What a Micrococcales deazaflavin-dependent oxidoreductase wants from a nanobody, swap by swap

The target is a deazaflavin-dependent oxidoreductase of the nitroreductase family, from Micrococcales; the sequence below may be only one domain of it. As the name says, enzymes of this type typically work with a deazaflavin cofactor.

Target sequence: MTETDDEVVAAFRAGRTPPGMHADRLLLLTTTGRRSGDRHTSPLMRLPLPDADHVVASANASPRHPQWFRNLQVDPLVHVEVLGEEYDAVAQVLTHDEHDSAWDWILQFAPFFAEHQAGVDRTIPVVRLDRARPGEPAQGAR

The site is a mixed surface. Helices supply residues such as V8, M21, R25, F112 and E115, strands supply L26, P43, L44 and M45, and loops supply M1 to T4 and the stretch A59 to S62. So there is a greasy area, a polar loop and a few charges, all within reach of one small binder.

The binder is a nanobody, a single antibody domain that mostly uses three loops (CDR1, CDR2 and CDR3). Numbering runs straight along each chain, not by an antibody scheme.

Starting binder: QVQLQESGGGLVQPGGSLRLSCAASGTIPLGLILGWYRQAPGKERELVASIDLSGNTFYAESVEGRFTISRDNVKNTLYLQMNSLKPEDTAMYYCRDEQSGSWGQGTQVTVSS

A model of the two together, with the target as the first chain:
Amino acid sequence: MTETDDEVVAAFRAGRTPPGMHADRLLLLTTTGRRSGDRHTSPLMRLPLPDADHVVASANASPRHPQWFRNLQVDPLVHVEVLGEEYDAVAQVLTHDEHDSAWDWILQFAPFFAEHQAGVDRTIPVVRLDRARPGEPAQGAR
Amino acid sequence: QVQLQESGGGLVQPGGSLRLSCAASGTIPLGLILGWYRQAPGKERELVASIDLSGNTFYAESVEGRFTISRDNVKNTLYLQMNSLKPEDTAMYYCRDEQSGSWGQGTQVTVSS
């Protein structure tokens, strides 16, 4: 599984969209490890809502949050690679009405997330990736 | 362009088993999230099971404990092992690559009493 993630990351960075992946729906998220400070890159489904790219911390309806989500809760400064561009972002974990509004949009795009949410006790987080200015420290808000 | 092709459907008695396969072209694994869906006559297509690159699985309540989804990332193949089949499992079964939105052509499963 980890080797497969590395293969997807390498292919995308080399300008080769993996055969089973729609290029404009792929996002590479690089987070910083909580203890080591090591960078970790995860290939995720890109959800390009009108205001920003979003990602969903479902891990296919796992009962626990994925590691990349736990990393960005500690250090919200992340790096984003999508088709045709890359940028630094401040990750914003959506709550309340913002979460619900984004979730409704996401379900139109990827309705399988409704079944994921029904299958777990945790609220599946939605993360908005707000573009950061170069060198800007993470401060929890735009 | 990825083509998805299902196989393994057929006619089976209640309590029987079938194994569905979904193959894709290419040397890189199928997408981030793969799913099996089914559609019975007159009903909407519904998610049955899904699996991600890490092997995390999800099952609809109606099939949990009876169906097993798996993927072979070397062969670029998705599987659905279906045990203890019931008449209500009768449907056209489709694989889907959730990242690309691509569908397979479908394979019929018929469980006759």

Everything here, from the structures to the verdicts on binding, was computed, and nothing was measured in a lab. Each candidate was compared with the baseline, meaning the best design up to that point.

The first candidate was I33->T in CDR1. The starting binder had no pose the model could stand behind, so I33 had no dependable contacts to report. Should I33->T be made, recognition of the target was predicted to continue essentially unaltered, and the baseline stayed as it was. T33 was placed against the target's F112. Threonine is smaller and more polar than isoleucine, so it probably offers that ring little extra grip.

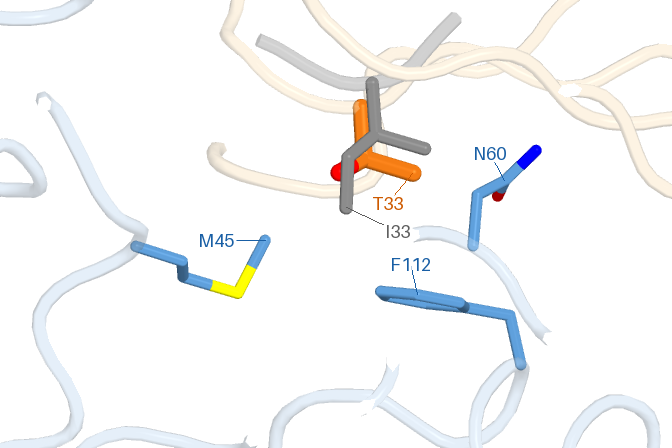
Close-up of I33->T, with the old side chain in gray, the new one in orange and target residues M45, N60 and F112 in blue. Throughout, dashed lines are the polar contacts of just the one model drawn; some don't hold up in repeat predictions, and the text doesn't count them.

Next came a double swap, S54->V in CDR2 with E98->A in CDR3. Neither old residue had a reliable contact. Predicted binding affinity following the pair turned out lower, so both were dropped. The new pose was no more trustworthy than the old one, so the contacts don't explain the drop, and nothing here says which swap was responsible.

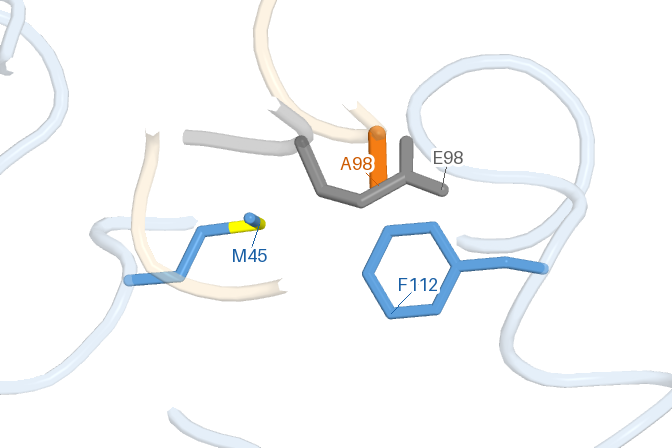
Close-up of E98->A, with target residues M45 and F112.

The next candidate was S50->E in CDR2, again with no dependable contact for the old serine. Swap in S50->E and the binder was predicted to end up a weaker one, so S50 stayed. E50 had no reliable placement either. Glutamate is larger than serine and charged, and one or both may be unwelcome here, but that is only an inference.

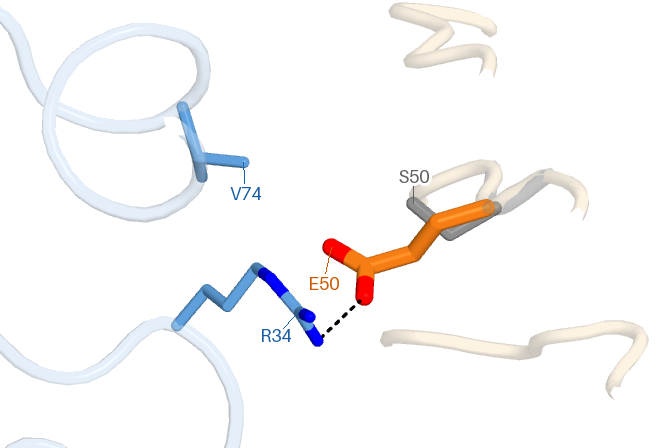
Close-up of S50->E, with the old binder laid onto the new pose and target residues R34 and V74 drawn.

Position 33 came up again with I33->L, starting from the same isoleucine with no settled contacts. My guess, going by the prediction, is that I33->L strengthens binding, and L33 was carried forward into the baseline. L33 was modelled against the target's N60 and F112. Leucine is as greasy as isoleucine but shaped differently, and that shape may suit F112 better.

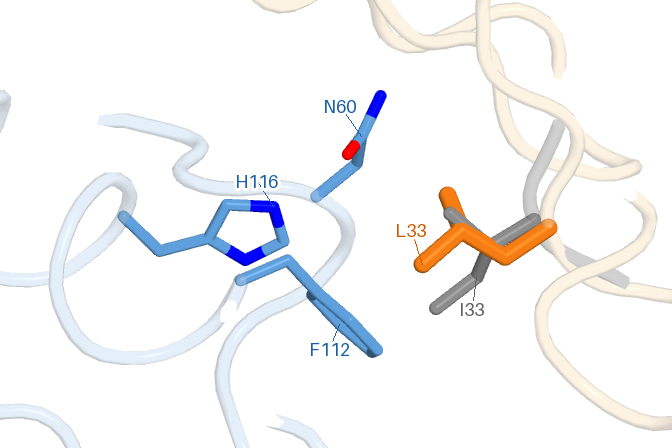
Close-up of I33->L, with target residues N60, F112 and H116.

Then S54->G in CDR2. In the baseline, S54 only grazed the target's M1 and D5. Should S54->G be made, recognition was predicted to deteriorate badly, and S54 was kept. The model could no longer settle on a dependable pose. Glycine has no side chain and makes a loop more flexible, which may matter more than the slight contacts that were lost.

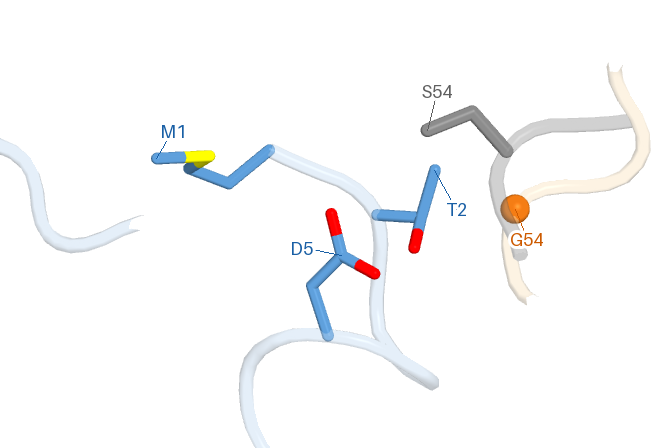
Close-up of S54->G, with target residues M1, T2 and D5.

The next swap was Q99->F in CDR3. Q99 lay against the target's H22 and R25, and its side chain hydrogen-bonded to the backbone of both. Predicted affinity following Q99->F turned out higher, so F99 joined L33 in the baseline. F99 gave up those bonds and settled against R25, L26, L44 and M45, while the backbone of the binder's E98 picked up a hydrogen bond to R25. The likely reason is that a large aromatic ring suits this greasy patch better than a polar glutamine.

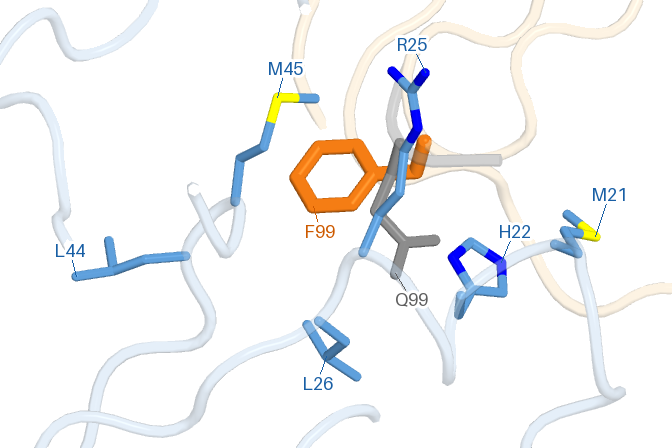
Close-up of Q99->F, with target residues M21, H22, R25, L26, L44 and M45.

D52->I in CDR2 followed. D52 sat against the target's N60. Swap in D52->I and the binder was predicted to end up far weaker, so D52 stayed. I52 still touched N60, and the binder's F58 and N56 even gained contacts with N60 and A59, but L33 lost its hold on N60. Isoleucine is greasy and uncharged, probably a poorer partner than aspartate for a polar asparagine.

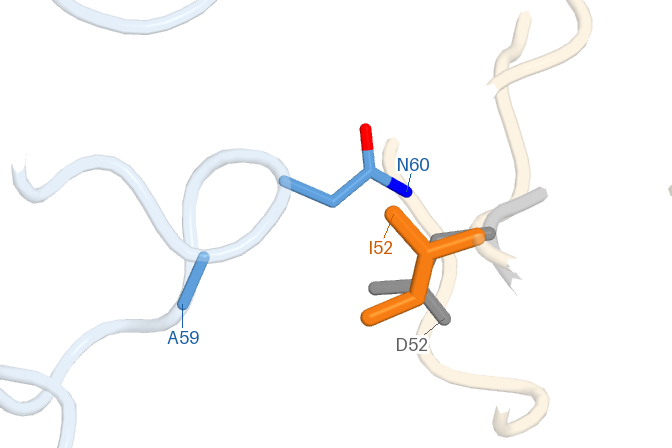
Close-up of D52->I, with target residues A59 and N60.

In CDR3, S100->Y was tried where S100 rested on the target's M21. My guess from the prediction is that S100->Y leaves binding about unchanged, so it was not adopted. Y100 kept M21 and added H22. The bigger aromatic side chain found more to touch, yet the added contact seems to have brought no net benefit.

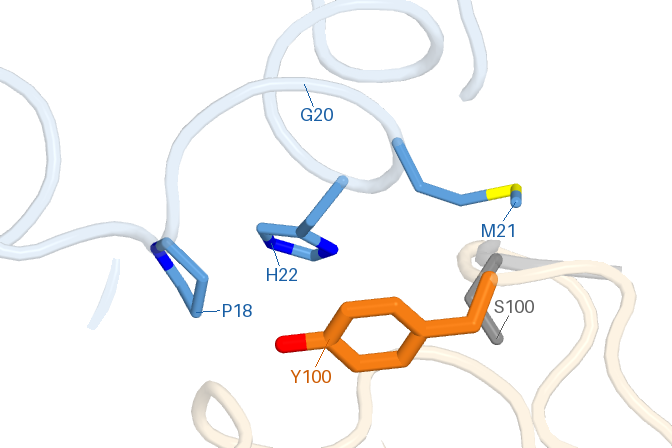
Close-up of S100->Y, with target residues P18, G20, M21 and H22.

F58->K, at the edge of CDR2, replaced a phenylalanine lying against the target's A61 and E115. Should F58->K be made, recognition was predicted to deteriorate, and F58 stayed. K58 made only faint contact with N60 and A61, and the whole binder shifted: L32 moved from V8 to M45, L53 swapped T4 for P43, and L47 lost E115. Lysine has no aromatic ring, so it probably can't replace the surface phenylalanine provided.

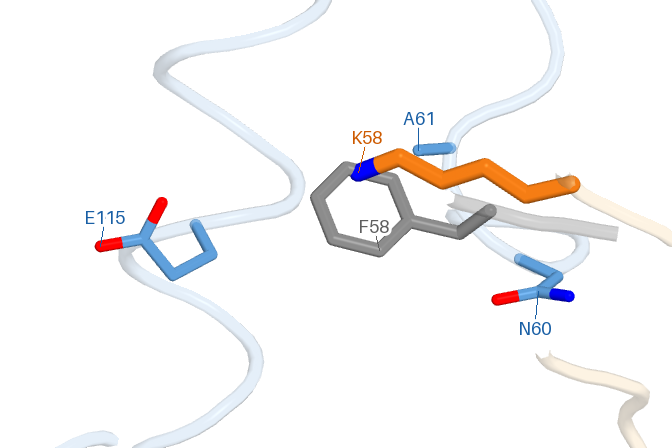
Close-up of F58->K, with target residues N60, A61 and E115.

N56->P came next in CDR2. The backbone of N56 hydrogen-bonded to the target's N60. Predicted affinity following N56->P turned out much lower, and N56 stayed. No reliable pose survived. Proline stiffens the chain, which is a plausible problem at a spot where the backbone itself does the bonding.

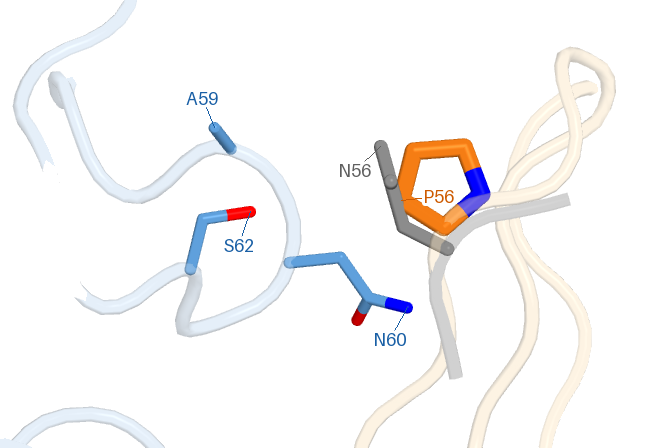
Close-up of N56->P, with target residues A59, N60 and S62.

Another CDR2 pair was I51->L with S54->Y. I51 made slight contact with the target's N60, and S54 grazed T2 and D5. Swap in the pair and the binder was predicted to end up weaker, so neither was kept. L51 behaved much like I51, while Y54 lay against D5 and hydrogen-bonded to it. The binder's V2 and L32 also gained G20 and M21. On contacts alone this looks like an improvement, so they don't explain the result, and the two swaps can't be separated.

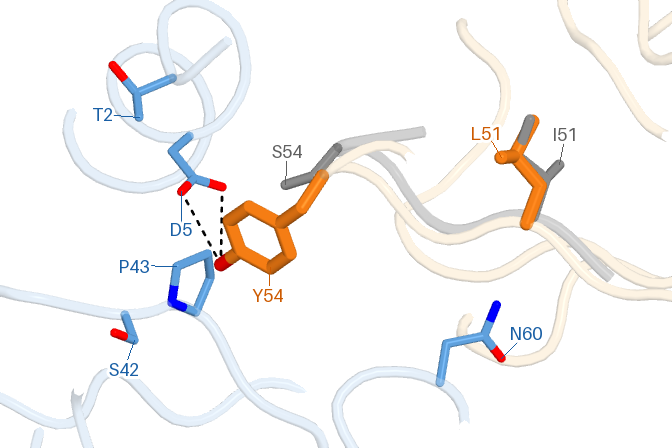
Close-up of S54->Y and I51->L, with target residues T2, D5, S42, P43 and N60.

Back in CDR1, L32->P replaced a leucine lying against the target's V8 and P43. My guess, following the prediction, is that L32->P weakens binding, and L32 was retained. P32 touched M21 instead, and the binder's L53 reached D5. Proline is smaller and stiffer than leucine, so it probably covers less of the greasy surface.

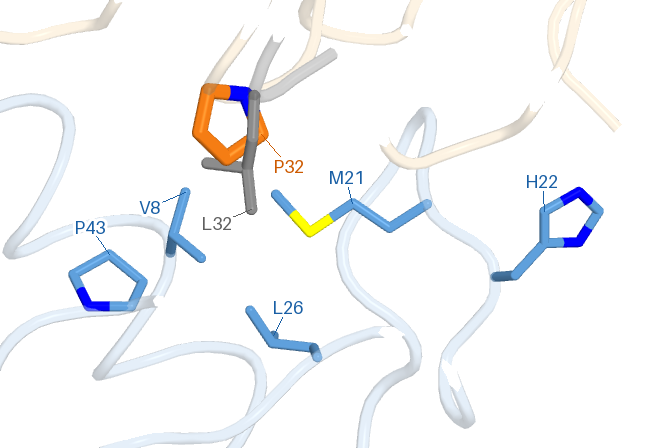
Close-up of L32->P, with target residues V8, M21, H22, L26 and P43.

S50->Y revisited position 50, now with a clearer view of the old residue: S50 hydrogen-bonded to the target's N60 through both its backbone and its side chain. Should S50->Y be made, recognition was predicted to deteriorate badly, and the serine stayed. Y50 had no dependable pose. Tyrosine is far bulkier than serine, and together with the earlier S50->E result this suggests that a large side chain doesn't fit here.

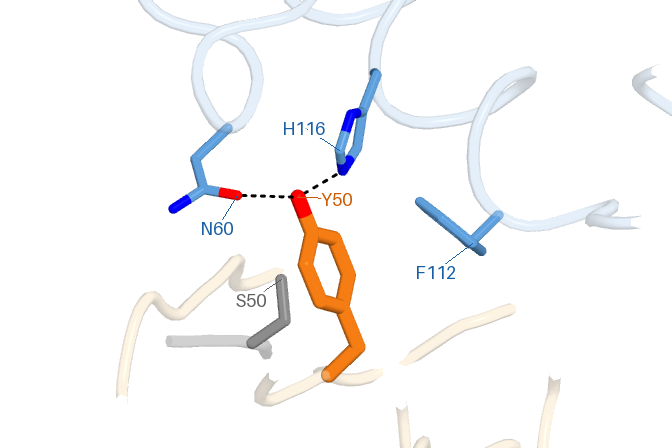
Close-up of S50->Y, with target residues N60, F112 and H116.

The next candidate paired L34->V in CDR1 with N56->R in CDR2. L34 had no steady contact with the target, and N56 held N60 by a backbone hydrogen bond. Predicted affinity following the pair turned out much higher, so V34 and R56 joined L33 and F99 in the baseline. R56 kept the backbone bond and added contact with A59, while V34 still touched nothing steadily. Elsewhere L32 gained M21, L53 gained E3, and D97 gained a hydrogen bond to H22, though E98 lost its bond to R25. Arginine's longer side chain may help by reaching A59, but the pair was tested together, so V34 could have contributed too.

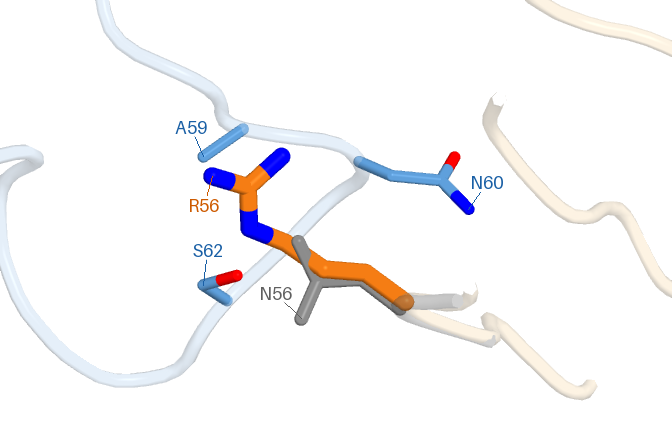
Close-up of N56->R, with target residues A59, N60 and S62.

F99->L then tested the CDR3 aromatic. F99 touched the target's H22, R25, L26, L44 and M45, and its backbone hydrogen-bonded to R25. Swap in F99->L and the binder was predicted to end up weaker, so F99 stayed. L99 kept the backbone bond but, of those side-chain contacts, only M45. Leucine is greasy too, but smaller and not aromatic, so it probably covers less of the patch.

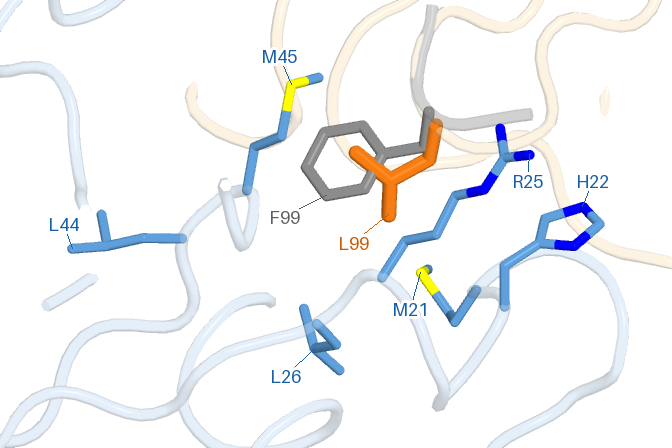
Close-up of F99->L, with target residues M21, H22, R25, L26, L44 and M45.

R56->G stripped the side chain from R56, which had been touching the target's A59 while its backbone bonded to N60. My guess from the prediction is that R56->G weakens binding, and by a lot, so R56 stayed. G56 kept the backbone bond but lost A59, and the binder's D52 lost N60. The backbone bond alone evidently wasn't enough in the model, probably because glycine offers no side chain and loosens the loop.

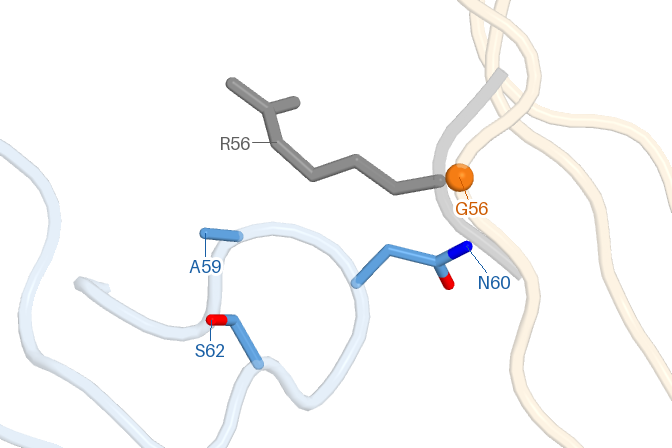
Close-up of R56->G, with target residues A59, N60 and S62.

Another pair joined L33->I in CDR1 with F99->N in CDR3. L33 lay against the target's N60 and F112, and F99 held its patch around L26, L44 and M45. Should both be made, recognition was predicted to deteriorate badly, and neither was kept. The model lost any dependable pose. Small, polar asparagine is a likely mismatch for that greasy patch, but L33->I changed as well, so the blame can't be assigned.

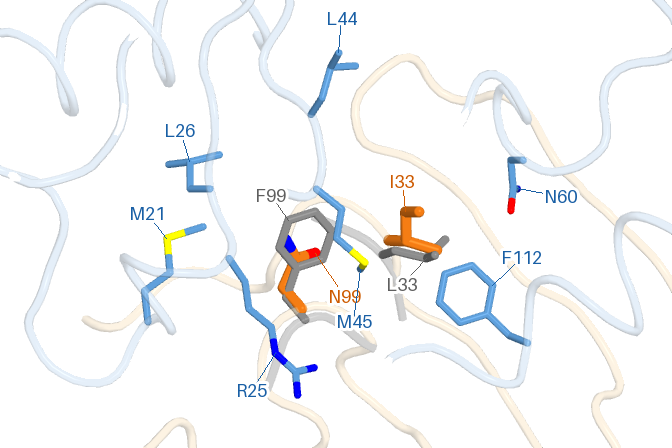
Close-up of F99->N and L33->I, with target residues M21, R25, L26, L44, M45, N60 and F112.

L33->I also appeared with R56->N, which put the starting residues back at both positions. L33 touched N60 and F112, and R56 touched A59 while its backbone bonded to N60. Predicted affinity following the pair turned out much lower, so L33 and R56 stayed. I33 kept F112 but lost N60. N56 kept the backbone bond and gained a hydrogen bond to S62, but lost A59, while L53 lost E3 and F58 lost H116. The new bond evidently didn't compensate, and the pair can't be split.

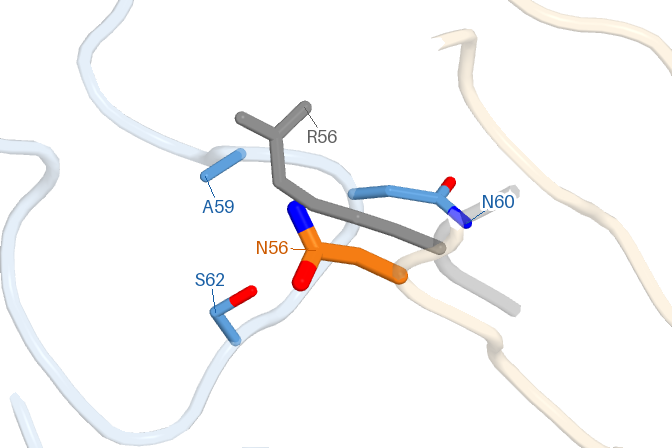
Close-up of R56->N, with target residues A59, N60 and S62.

That leaves the baseline with L33, V34, R56 and F99 as the best design overall, predicted to be far better than the starting binder and, unlike it, modelled in a confident pose.

Final binder: QVQLQESGGGLVQPGGSLRLSCAASGTIPLGLLVGWYRQAPGKERELVASIDLSGRTFYAESVEGRFTISRDNVKNTLYLQMNSLKPEDTAMYYCRDEFSGSWGQGTQVTVSS

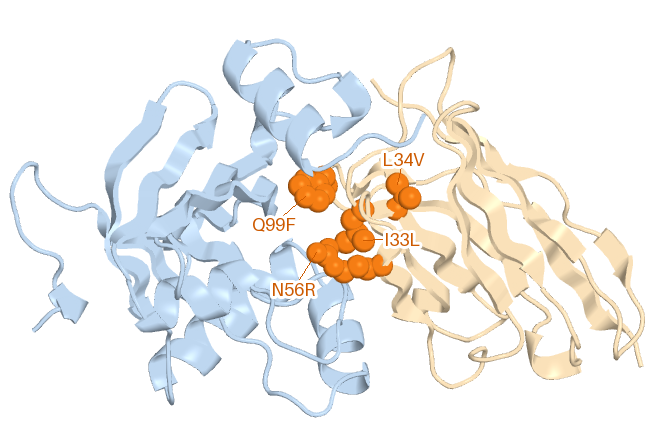
The whole final complex, with the target in pale blue, the binder in pale orange and the side chains that differ from the start as orange spheres.

So what does this target want? The predictions favor a large aromatic at binder position 99, against the target's L26, L44 and M45. Phenylalanine was predicted to beat both glutamine and leucine there. Greasy side chains also suit CDR1: leucine at 32, near V8, M21, L26 and P43, and leucine at 33, against N60 and F112. Leucine at 33 beat isoleucine in the one direct comparison.

The target's N60 loop asks for something different. Keep position 50 small, since serine bonds to N60 and both larger replacements were predicted to hurt. Keep aspartate at 52, where a greasy swap cost a lot, and an aromatic at 58, beside A61, E115 and H116. Arginine at 56 looks favorable, though it arrived together with V34. Glycine was strongly disfavored there, and so was proline in the earlier N56 background.

Serine at 54 is worth leaving alone: glycine was much worse, and valine and tyrosine each appeared in a losing pair. Position 100 seems more forgiving. Above all, avoid judging a swap by its number of contacts, because Y54 and Y100 both gained some without any predicted benefit.